# Designing a minibinder against a DUF3303 protein

How can a small protein grip a surface that mixes oily side chains with charged ones? On this DUF3303 domain-containing protein from a Deltaproteobacteria bacterium, the site spans strands, loops and helices. A binder must cover nonpolar groups while giving any buried polar group a partner to replace water.

Target sequence: MLFMNICTWPIENQRKVEEKWRKWKWPPGVEVLFEFTDLQGGRSFNVIKTDMKGLIATRSDWIDLVKFETFPVYPIGVSKHLARKYYG

The starting binder has 71 residues: MKKYSPDDPEFRDAARAALDFVKALVKAGKISDARPYFYPSKKTGILRALLVPRDSGYTKADVEAYKERLD

Computed backbone of the complex, before any changes:
């Protein structure tokens, strides 16, 4: 299933988030379509294909720094092409 | 997970599809209008974008410097 994550953090934590991001790896079994970051800081976005175990692992790694808003998404139009490429 | 190189012919198609998600988020009011700068991660090959606010004064050098900081 595809999930969009909208991730936010207080801007005073920006460098701490960046440091952790550079060292962090997506949990096994999580397929990442893309990762977007706001150049001004304080937020990022991603779309992943995973199950509930992968969602929990991802959110748990960041629970101390980053707020997650997570919801299912369905590919349409050009985004359907990308989803077919990643997921068959 | 799909890994891209900068020369991958599929990279532009992947970025175009990812742009539809950005546009949907703008329409839904989840993010402000911004111009995405697409690139593949050096370490993972994952499709990434830096979202550059429109009319912000950020230069290509600013974008590249931030990109390097994330990799």
């Amino acid at each position: 299933m595809l999930f969009m994550n909208i991730c936010t953090w207080p801007i005073e934590n920006q460098r701490k988030v960046e440091e952790k991001w550079r060292k962090w790896k997506w949990p096994p079994g999580v397929e990442v379509l893309f990762e977007f970051t706001d150049l001004q800081g304080g937020r990022s976005f991603n779309v992943i294909k995973t199950d509930m175990k992968g969602l929990i692992a991802t959110r748990s790694d960041w629970i101390d720094l980053v707020k997650f808003e997570t919801f299912p998404v369905y590919p349409i139009g050009v985004s359907k092409h990308l989803a077919r490429k990643y997921y068959g | 997970m799909k890994k891209y190189s900068p020369d991958d012919p599929e990279f532009r198609d992947a970025a175009r599809a990812a742009l539809d998600f950005v546009k949907a988020l703008v329409k839904a009011g989840k993010i402000s209008d911004a111009r995405p700068y697409f690139y593949p991660s050096k370490k993972t090959g994952i499709l990434r974008a830096l979202l550059v606010p429109r009319d912000s004064g950020y230069t290509k050098a600013d974008v590249e410097a931030y990109k390097e900081r994330l990799d």

All structures and changes in binding come from a computer's assessment of predicted interfaces, not from measurement. Each variant is compared with the parent sequence, the best design up to that point. Substitutions are always in the binder, and target residues are labelled as such.

## 1. Y4I

Problem: What does Y4I do in the binder's opening loop?

Solution: Predicted affinity is much lower. Y4 only grazes target K85 and Y86, yet with isoleucine no reliable binding arrangement emerges. Such light contacts don't explain the loss; the ring may support the binder's own fold.

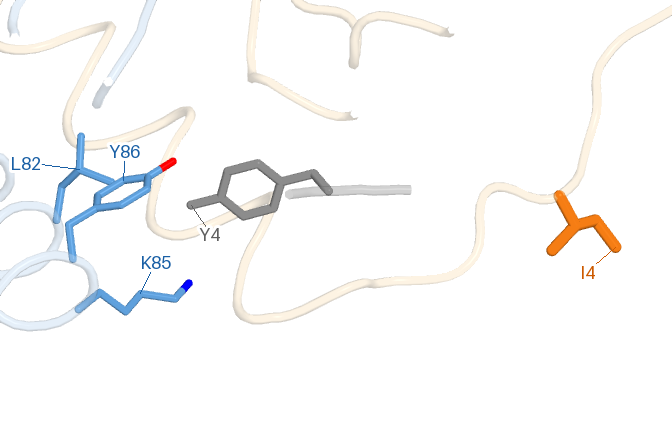
Y4I laid onto the parent's pose near target L82, K85 and Y86, with the old side chain gray, the new one orange and target residues blue. Here and below, any dashes link polar atoms that lie close in one sampled model; only those that persist from model to model count as bonds in the text.

## 2. V63T

Problem: How does V63T, adding a hydroxyl in helix 2, fare?

Solution: Predicted affinity is essentially unchanged, and the parent sequence stays. These similarly shaped residues both just brush target L39, so polarity probably matters little here.

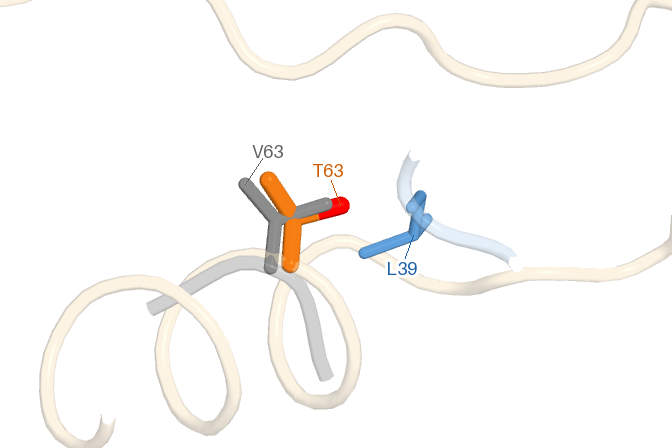
V63T beside target L39.

## 3. Y4F, D20R, A49G, L51I

Problem: What follows from combining Y4F in the opening loop, D20R in helix 1, and A49G and L51I in strand 2?

Solution: The variant is less likely to bind, by the model. Strand 2 keeps its backbone hydrogen bonds, but G49 loses packing on target F36, I51 on target F45, and R20 on target V78. F4 makes no lasting contact. Thinner packing is a plausible cause, though no substitution can be singled out.

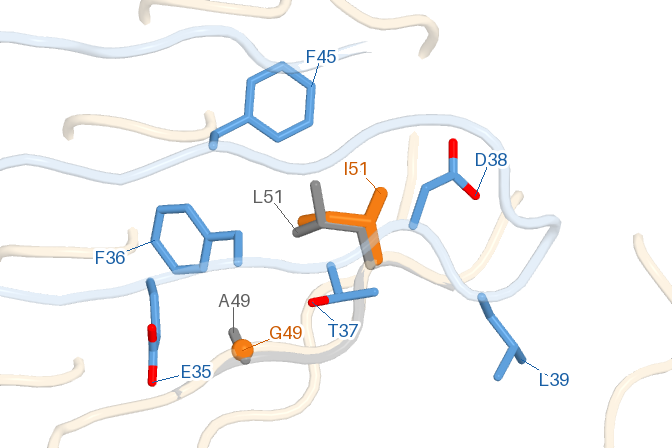
L51I and A49G near target E35, F36, T37 and F45.

## 4. Y58H

Problem: What is the effect of a smaller loop ring, Y58H?

Solution: Predicted affinity holds steady, so Y58 stays. Histidine keeps contact with target L39 but loses target Q40, while binder E10 and D13 gain contacts with target Y86. These changes may offset each other.

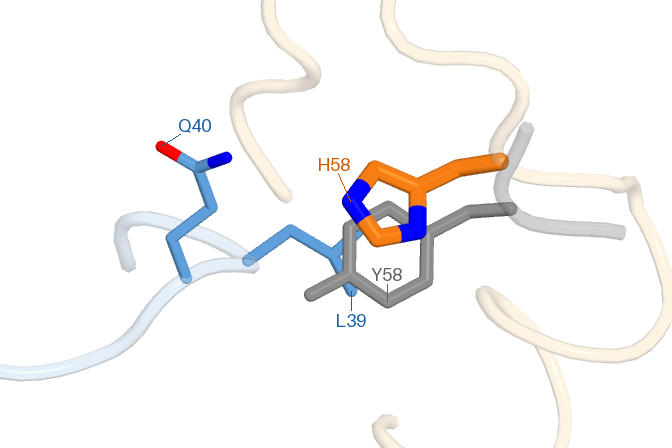
Y58H with target L39 and Q40.

## 5. L47Y

Problem: How does strand 2 respond to L47Y?

Solution: By the model, the variant is far less likely to bind. L47 lies against target F34 and forms backbone hydrogen bonding with target E35. Tyrosine yields no dependable pose, perhaps because its bulk obstructs this strand pairing.

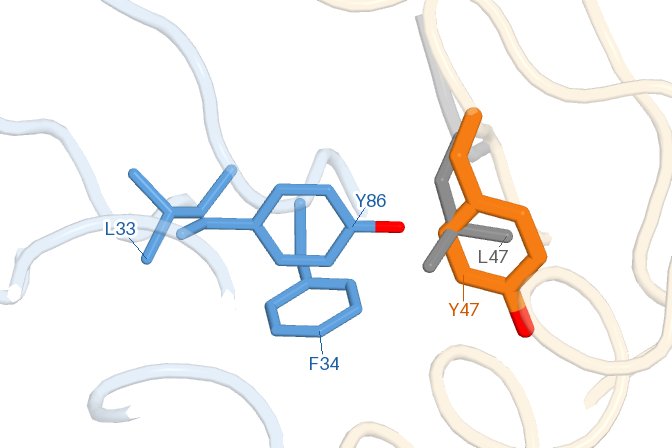
L47Y near target L33, F34 and Y86.

## 6. L51N

Problem: What happens when L51N makes a strand 2 side chain polar?

Solution: Predicted affinity stays level, and leucine is retained. Asparagine preserves the backbone bonds to target T37 and L39 and the contact with target F36. It gives up packing on target T37 and F45 but hydrogen-bonds to target D38, apparently an even trade.

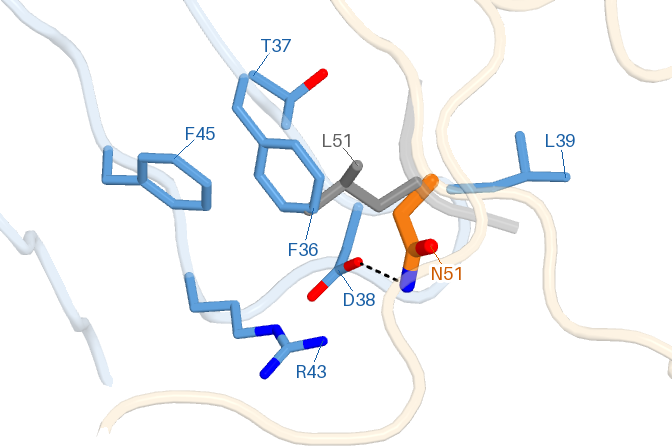
L51N among target F36, T37, D38 and F45.

## 7. M1Q

Problem: What does M1Q do at the binder's first residue?

Solution: Predicted affinity is higher, and this variant becomes the parent sequence. Methionine simply rests on target V32. Glutamine also touches target E31 and hydrogen-bonds to the V32 backbone. Its amide can satisfy a backbone group as methionine's side chain cannot, which may secure the chain's end.

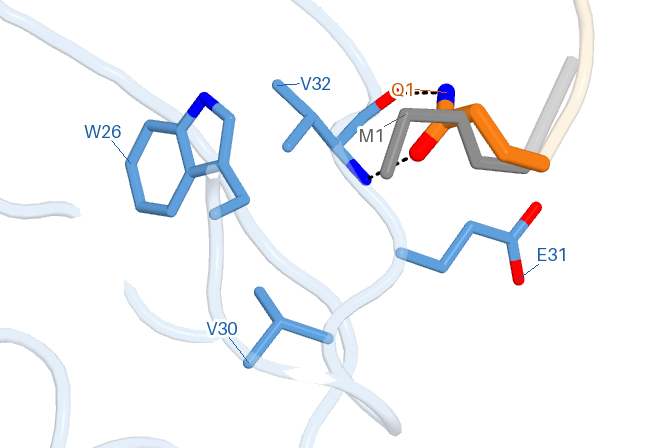
M1Q near target W26, E31 and V32.

## 8. Q1M, I31G, I46T, D71E

Problem: Where do the loop substitutions Q1M, I31G and D71E, together with I46T in strand 2, lead?

Solution: Predicted affinity is far lower. The hydrogen bond to target V32 disappears, and G31 hardly reaches target R43 and F45, which isoleucine covers. T46 still meets target V32 and E35, and E71 remains peripheral. The first two changes are plausible causes, but are not separated here.

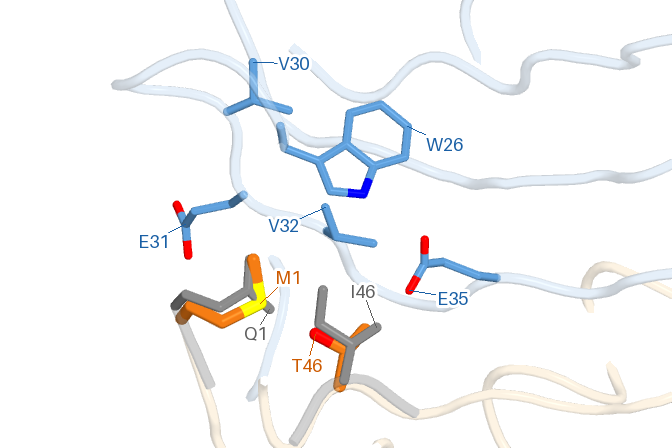
Q1M and I46T near target E31, V32 and E35.

## 9. V22L, K30Y, L50V, Y66K

Problem: How do V22L in helix 1, K30Y in a loop, L50V in strand 2 and Y66K in helix 2 fare together?

Solution: This variant is more likely to bind, by the model, and all four substitutions carry forward. Y30 replaces a salt bridge to target E69 with a hydrogen bond and adds packing on target F71. K66 trades a hydrogen bond to target Q14 for a salt bridge to target E18 and a bond to the target D38 backbone. L22 keeps contact with target F36, while position 50 shifts from target T37 to L39. Broader ring packing and a new charge pair may both help, but the credit belongs to the set.

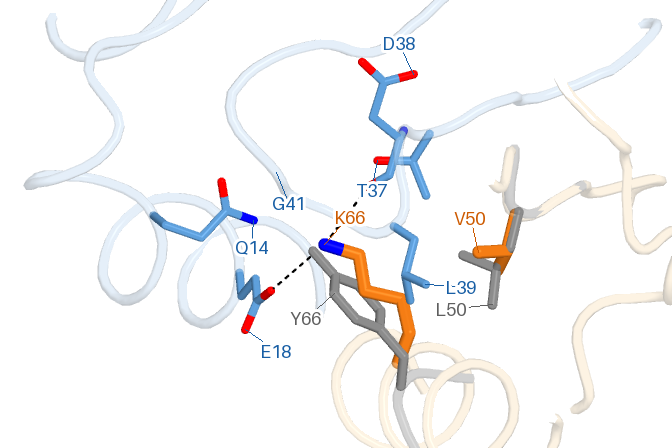
Y66K and L50V near target Q14, E18, T37, D38 and L39.

## 10. F38Y

Problem: What comes of adding a hydroxyl in strand 1 with F38Y?

Solution: Predicted affinity is higher, making this the parent sequence. Both rings lie against target F36, and the hydroxyl finds no target partner. Elsewhere, binder P53 regains target Q40 while binder K66 loses its bond to target D38. The contacts offer no clear explanation.

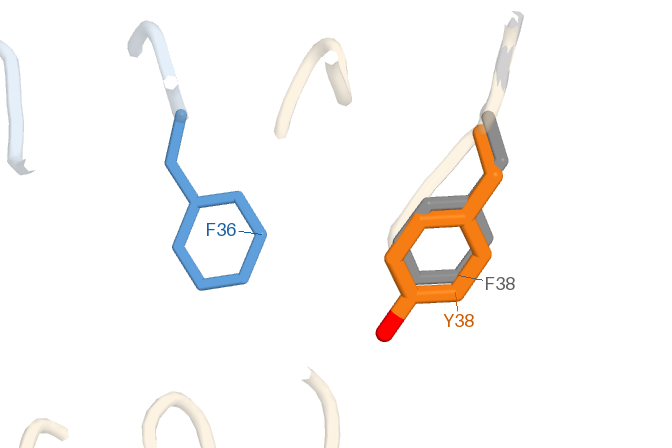
F38Y beside target F36.

## 11. D20R

Problem: What does reversing a helix 1 charge with D20R do on its own?

Solution: Predicted affinity is about the same, so D20 remains. In this parent, aspartate hydrogen-bonds to the side chain and backbone of target S79. Arginine instead lies along target I76 and G77, suggesting that this loop accepts either kind of contact.

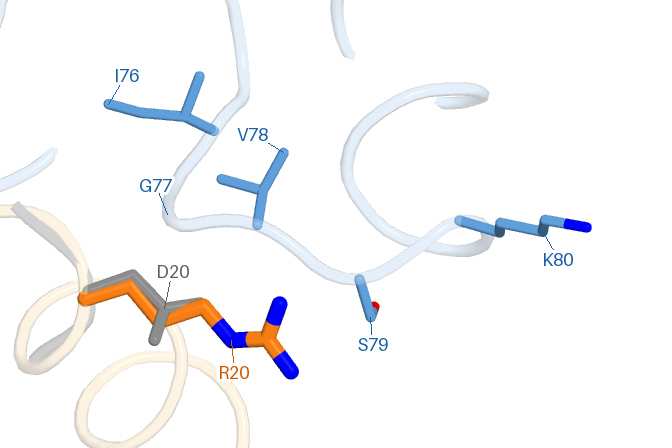
D20R near target I76, G77 and S79.

## 12. L22M, R48K, Y58F, D62E

Problem: What results from L22M in helix 1, R48K in strand 2, Y58F in a loop and D62E in helix 2?

Solution: The model makes this variant much less likely to bind. K48 loses arginine's salt bridge to target E35 and its packing on target W21, so equal charge does not ensure equal contacts. F58 lacks the hydroxyl that bonds to target Q40, and binder Y30 loses its bonds to target R43 and E69. M22 and E62 keep their predecessors' contacts. The polar losses may add up.

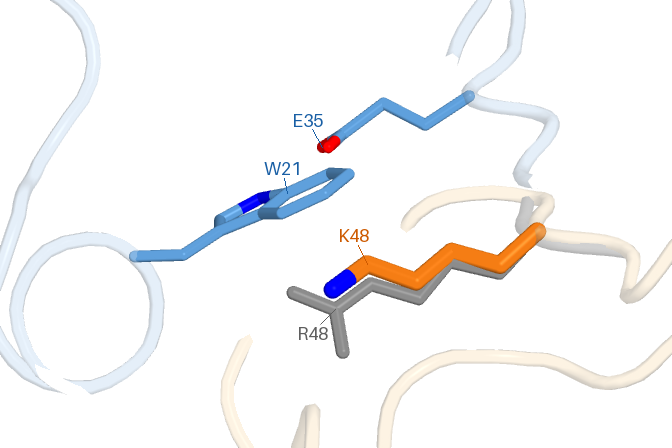
R48K with target W21 and E35.

## 13. Q1M

Problem: How does Q1M alone affect the current parent sequence?

Solution: Predicted affinity is much lower. Methionine touches target W26 and V32 but loses target E31 and the V32 backbone bond. Binder R48 also loses contact with target W21. Together with variant 7, this suggests that the amide is worth more here than nonpolar packing.

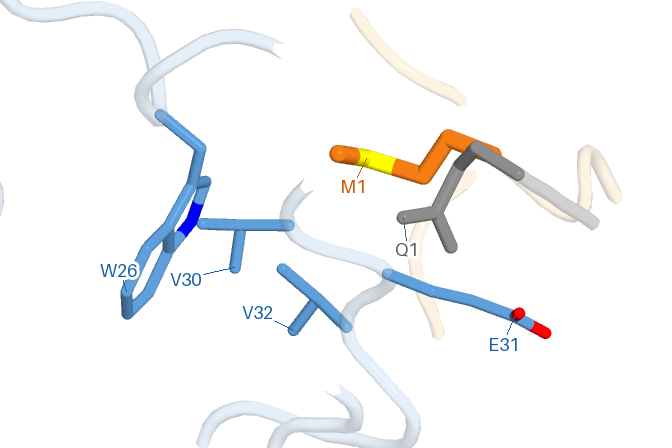
Q1M near target W26, E31 and V32.

## 14. E10D, A17S, A24R, V63I

Problem: What do E10D, A17S and A24R in helix 1 do alongside V63I in helix 2?

Solution: Binding is less likely, by the model. D10 gains a salt bridge to target K85, S17 moves from target A83 to S79 and L82, and R24 bonds to the target Y74 backbone. I63 still only skims target L39. The new polar contacts may not repay the cost of shedding water, but the cause is unresolved.

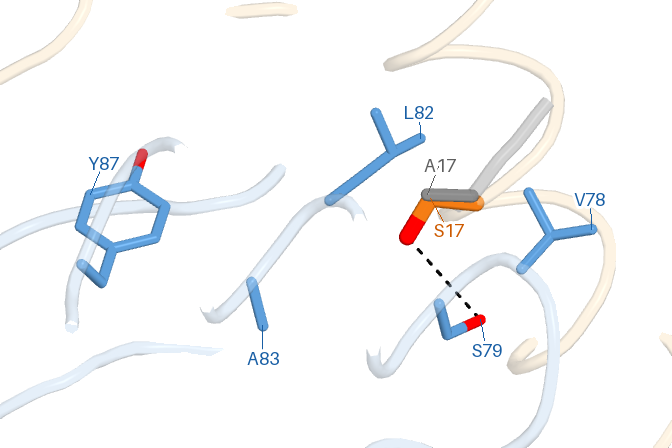
A17S near target S79, L82 and A83.

## 15. A24M

Problem: What does a longer helix 1 side chain, A24M, bring?

Solution: Predicted affinity is lower. Alanine scarcely touches target I76, whereas methionine reaches target V73, and binder L70 loses target T37. That loss also accompanies the variant containing A24R, so long side chains here may shift the binder's seating.

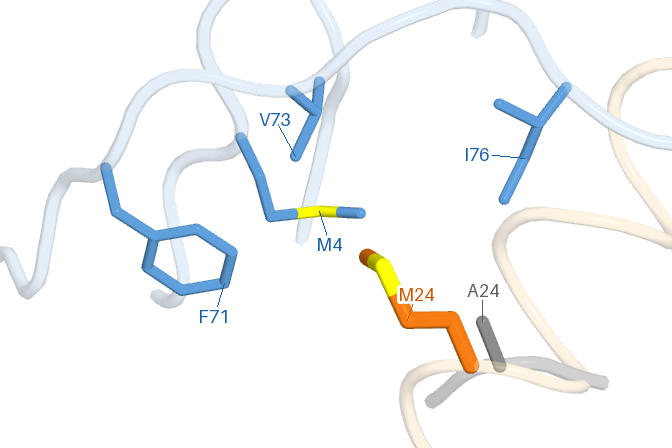
A24M near target M4, V73 and I76.

## 16. L51F

Problem: How does an aromatic ring in strand 2, L51F, compare?

Solution: By the model, it is less likely to bind. Phenylalanine keeps leucine's contacts and adds target D38 and R43, while binder L70 loses target T37. Since asparagine is tolerated in variant 6, the ring may be too bulky, or may cover charged groups without bonding to them.

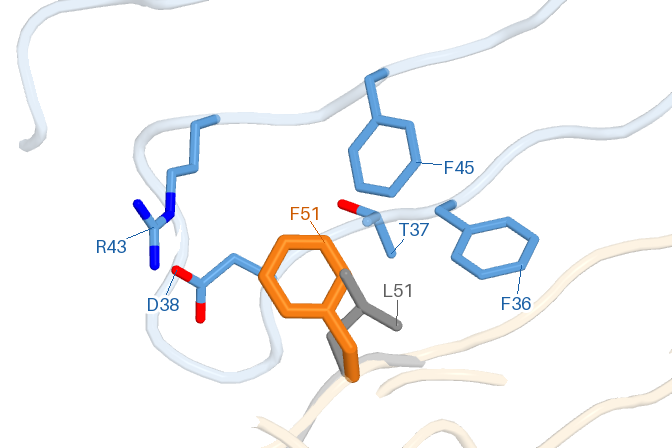
L51F among target F36, D38, R43 and F45.

## 17. Y38N, Y58H, V63A, L70Y

Problem: What is the outcome of Y38N in strand 1, Y58H in a loop, and V63A and L70Y in helix 2?

Solution: Predicted affinity is far lower, with no trustworthy pose. Y38N removes a ring from target F36, and L70Y adds bulk against target W21 and T37. Either could disturb the fit. The other two lie by target L39, and Y58H alone is neutral in an earlier parent.

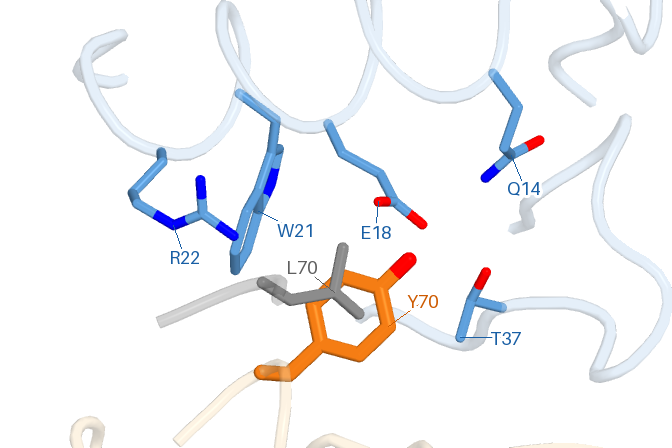
L70Y near target E18, W21, R22 and T37.

## 18. L25F

Problem: What does L25F do in helix 1?

Solution: Predicted affinity is lower. Leucine sits against target M4 and F45; phenylalanine keeps M4 but exchanges F45 for target V73. Binder L22 loses target F36, and binder F21 loses target M4, suggesting that the ring displaces its neighbours.

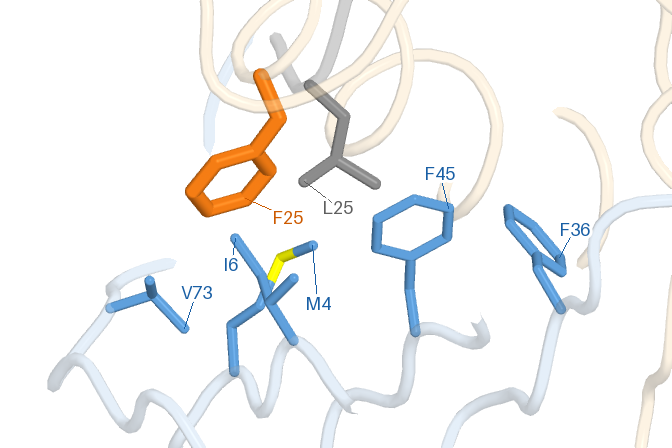
L25F among target M4, F36, F45 and V73.

## 19. Q1E, Y38F, A49L, P53G

Problem: How do Q1E at the chain's start, Y38F in strand 1, and A49L and P53G in strand 2 combine?

Solution: The variant is far less likely to bind, by the model, and cannot be placed with confidence. E1 could repel target E31, L49 could crowd target F36, and G53 removes proline's rigidity beside target Q40. Y38F also reverses an earlier gain. Their separate effects are unknown.

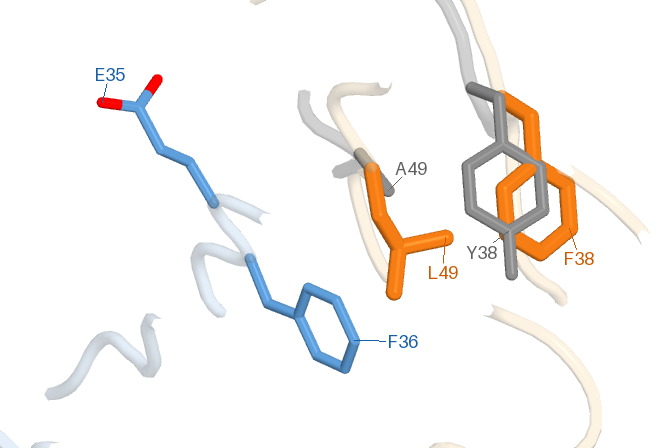
A49L and Y38F near target E35 and F36.

## What this target wants from a binder

The best design is variant 10, carrying M1Q, V22L, K30Y, F38Y, L50V and Y66K. It has a confidently modelled interface and much higher predicted affinity than the start.

Final sequence: QKKYSPDDPEFRDAARAALDFLKALVKAGYISDARPYYYPSKKTGILRAVLVPRDSGYTKADVEAKKERLD

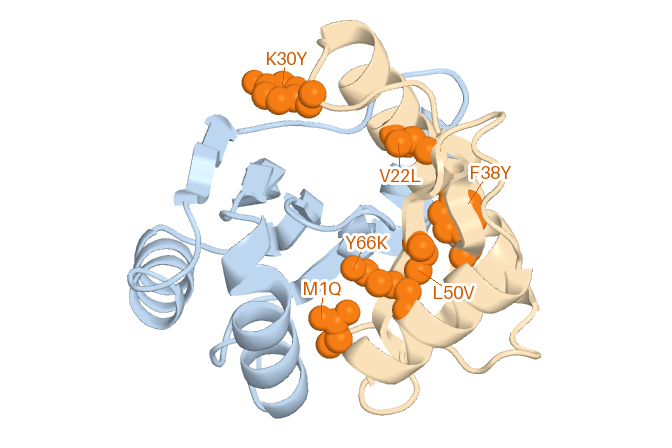
The whole final complex, with the target pale blue, the binder pale orange and side chains that differ from the start as orange spheres.

The predictions favor a binder strand whose backbone, at positions 47, 49 and 51, pairs with target E35, T37 and L39. Around it, binder A18, F21, L22, L25, I31, Y38, L47, A49 and L51 cover the nonpolar patch around target F34, F36 and F45. Position 51 also accepts asparagine.

At the rim, they favor glutamine at binder position 1, bonding to the target V32 backbone. The best design also pairs R48 with target E35, K66 and R69 with target E18, and Y30 with target E69 and F71, although these are never tested singly.

The predictions disfavor methionine at binder positions 1 and 24, isoleucine at 4, and aromatic replacements for the leucines at 25, 47 and 51. A close fit with well-placed polar partners appears to matter more than added bulk.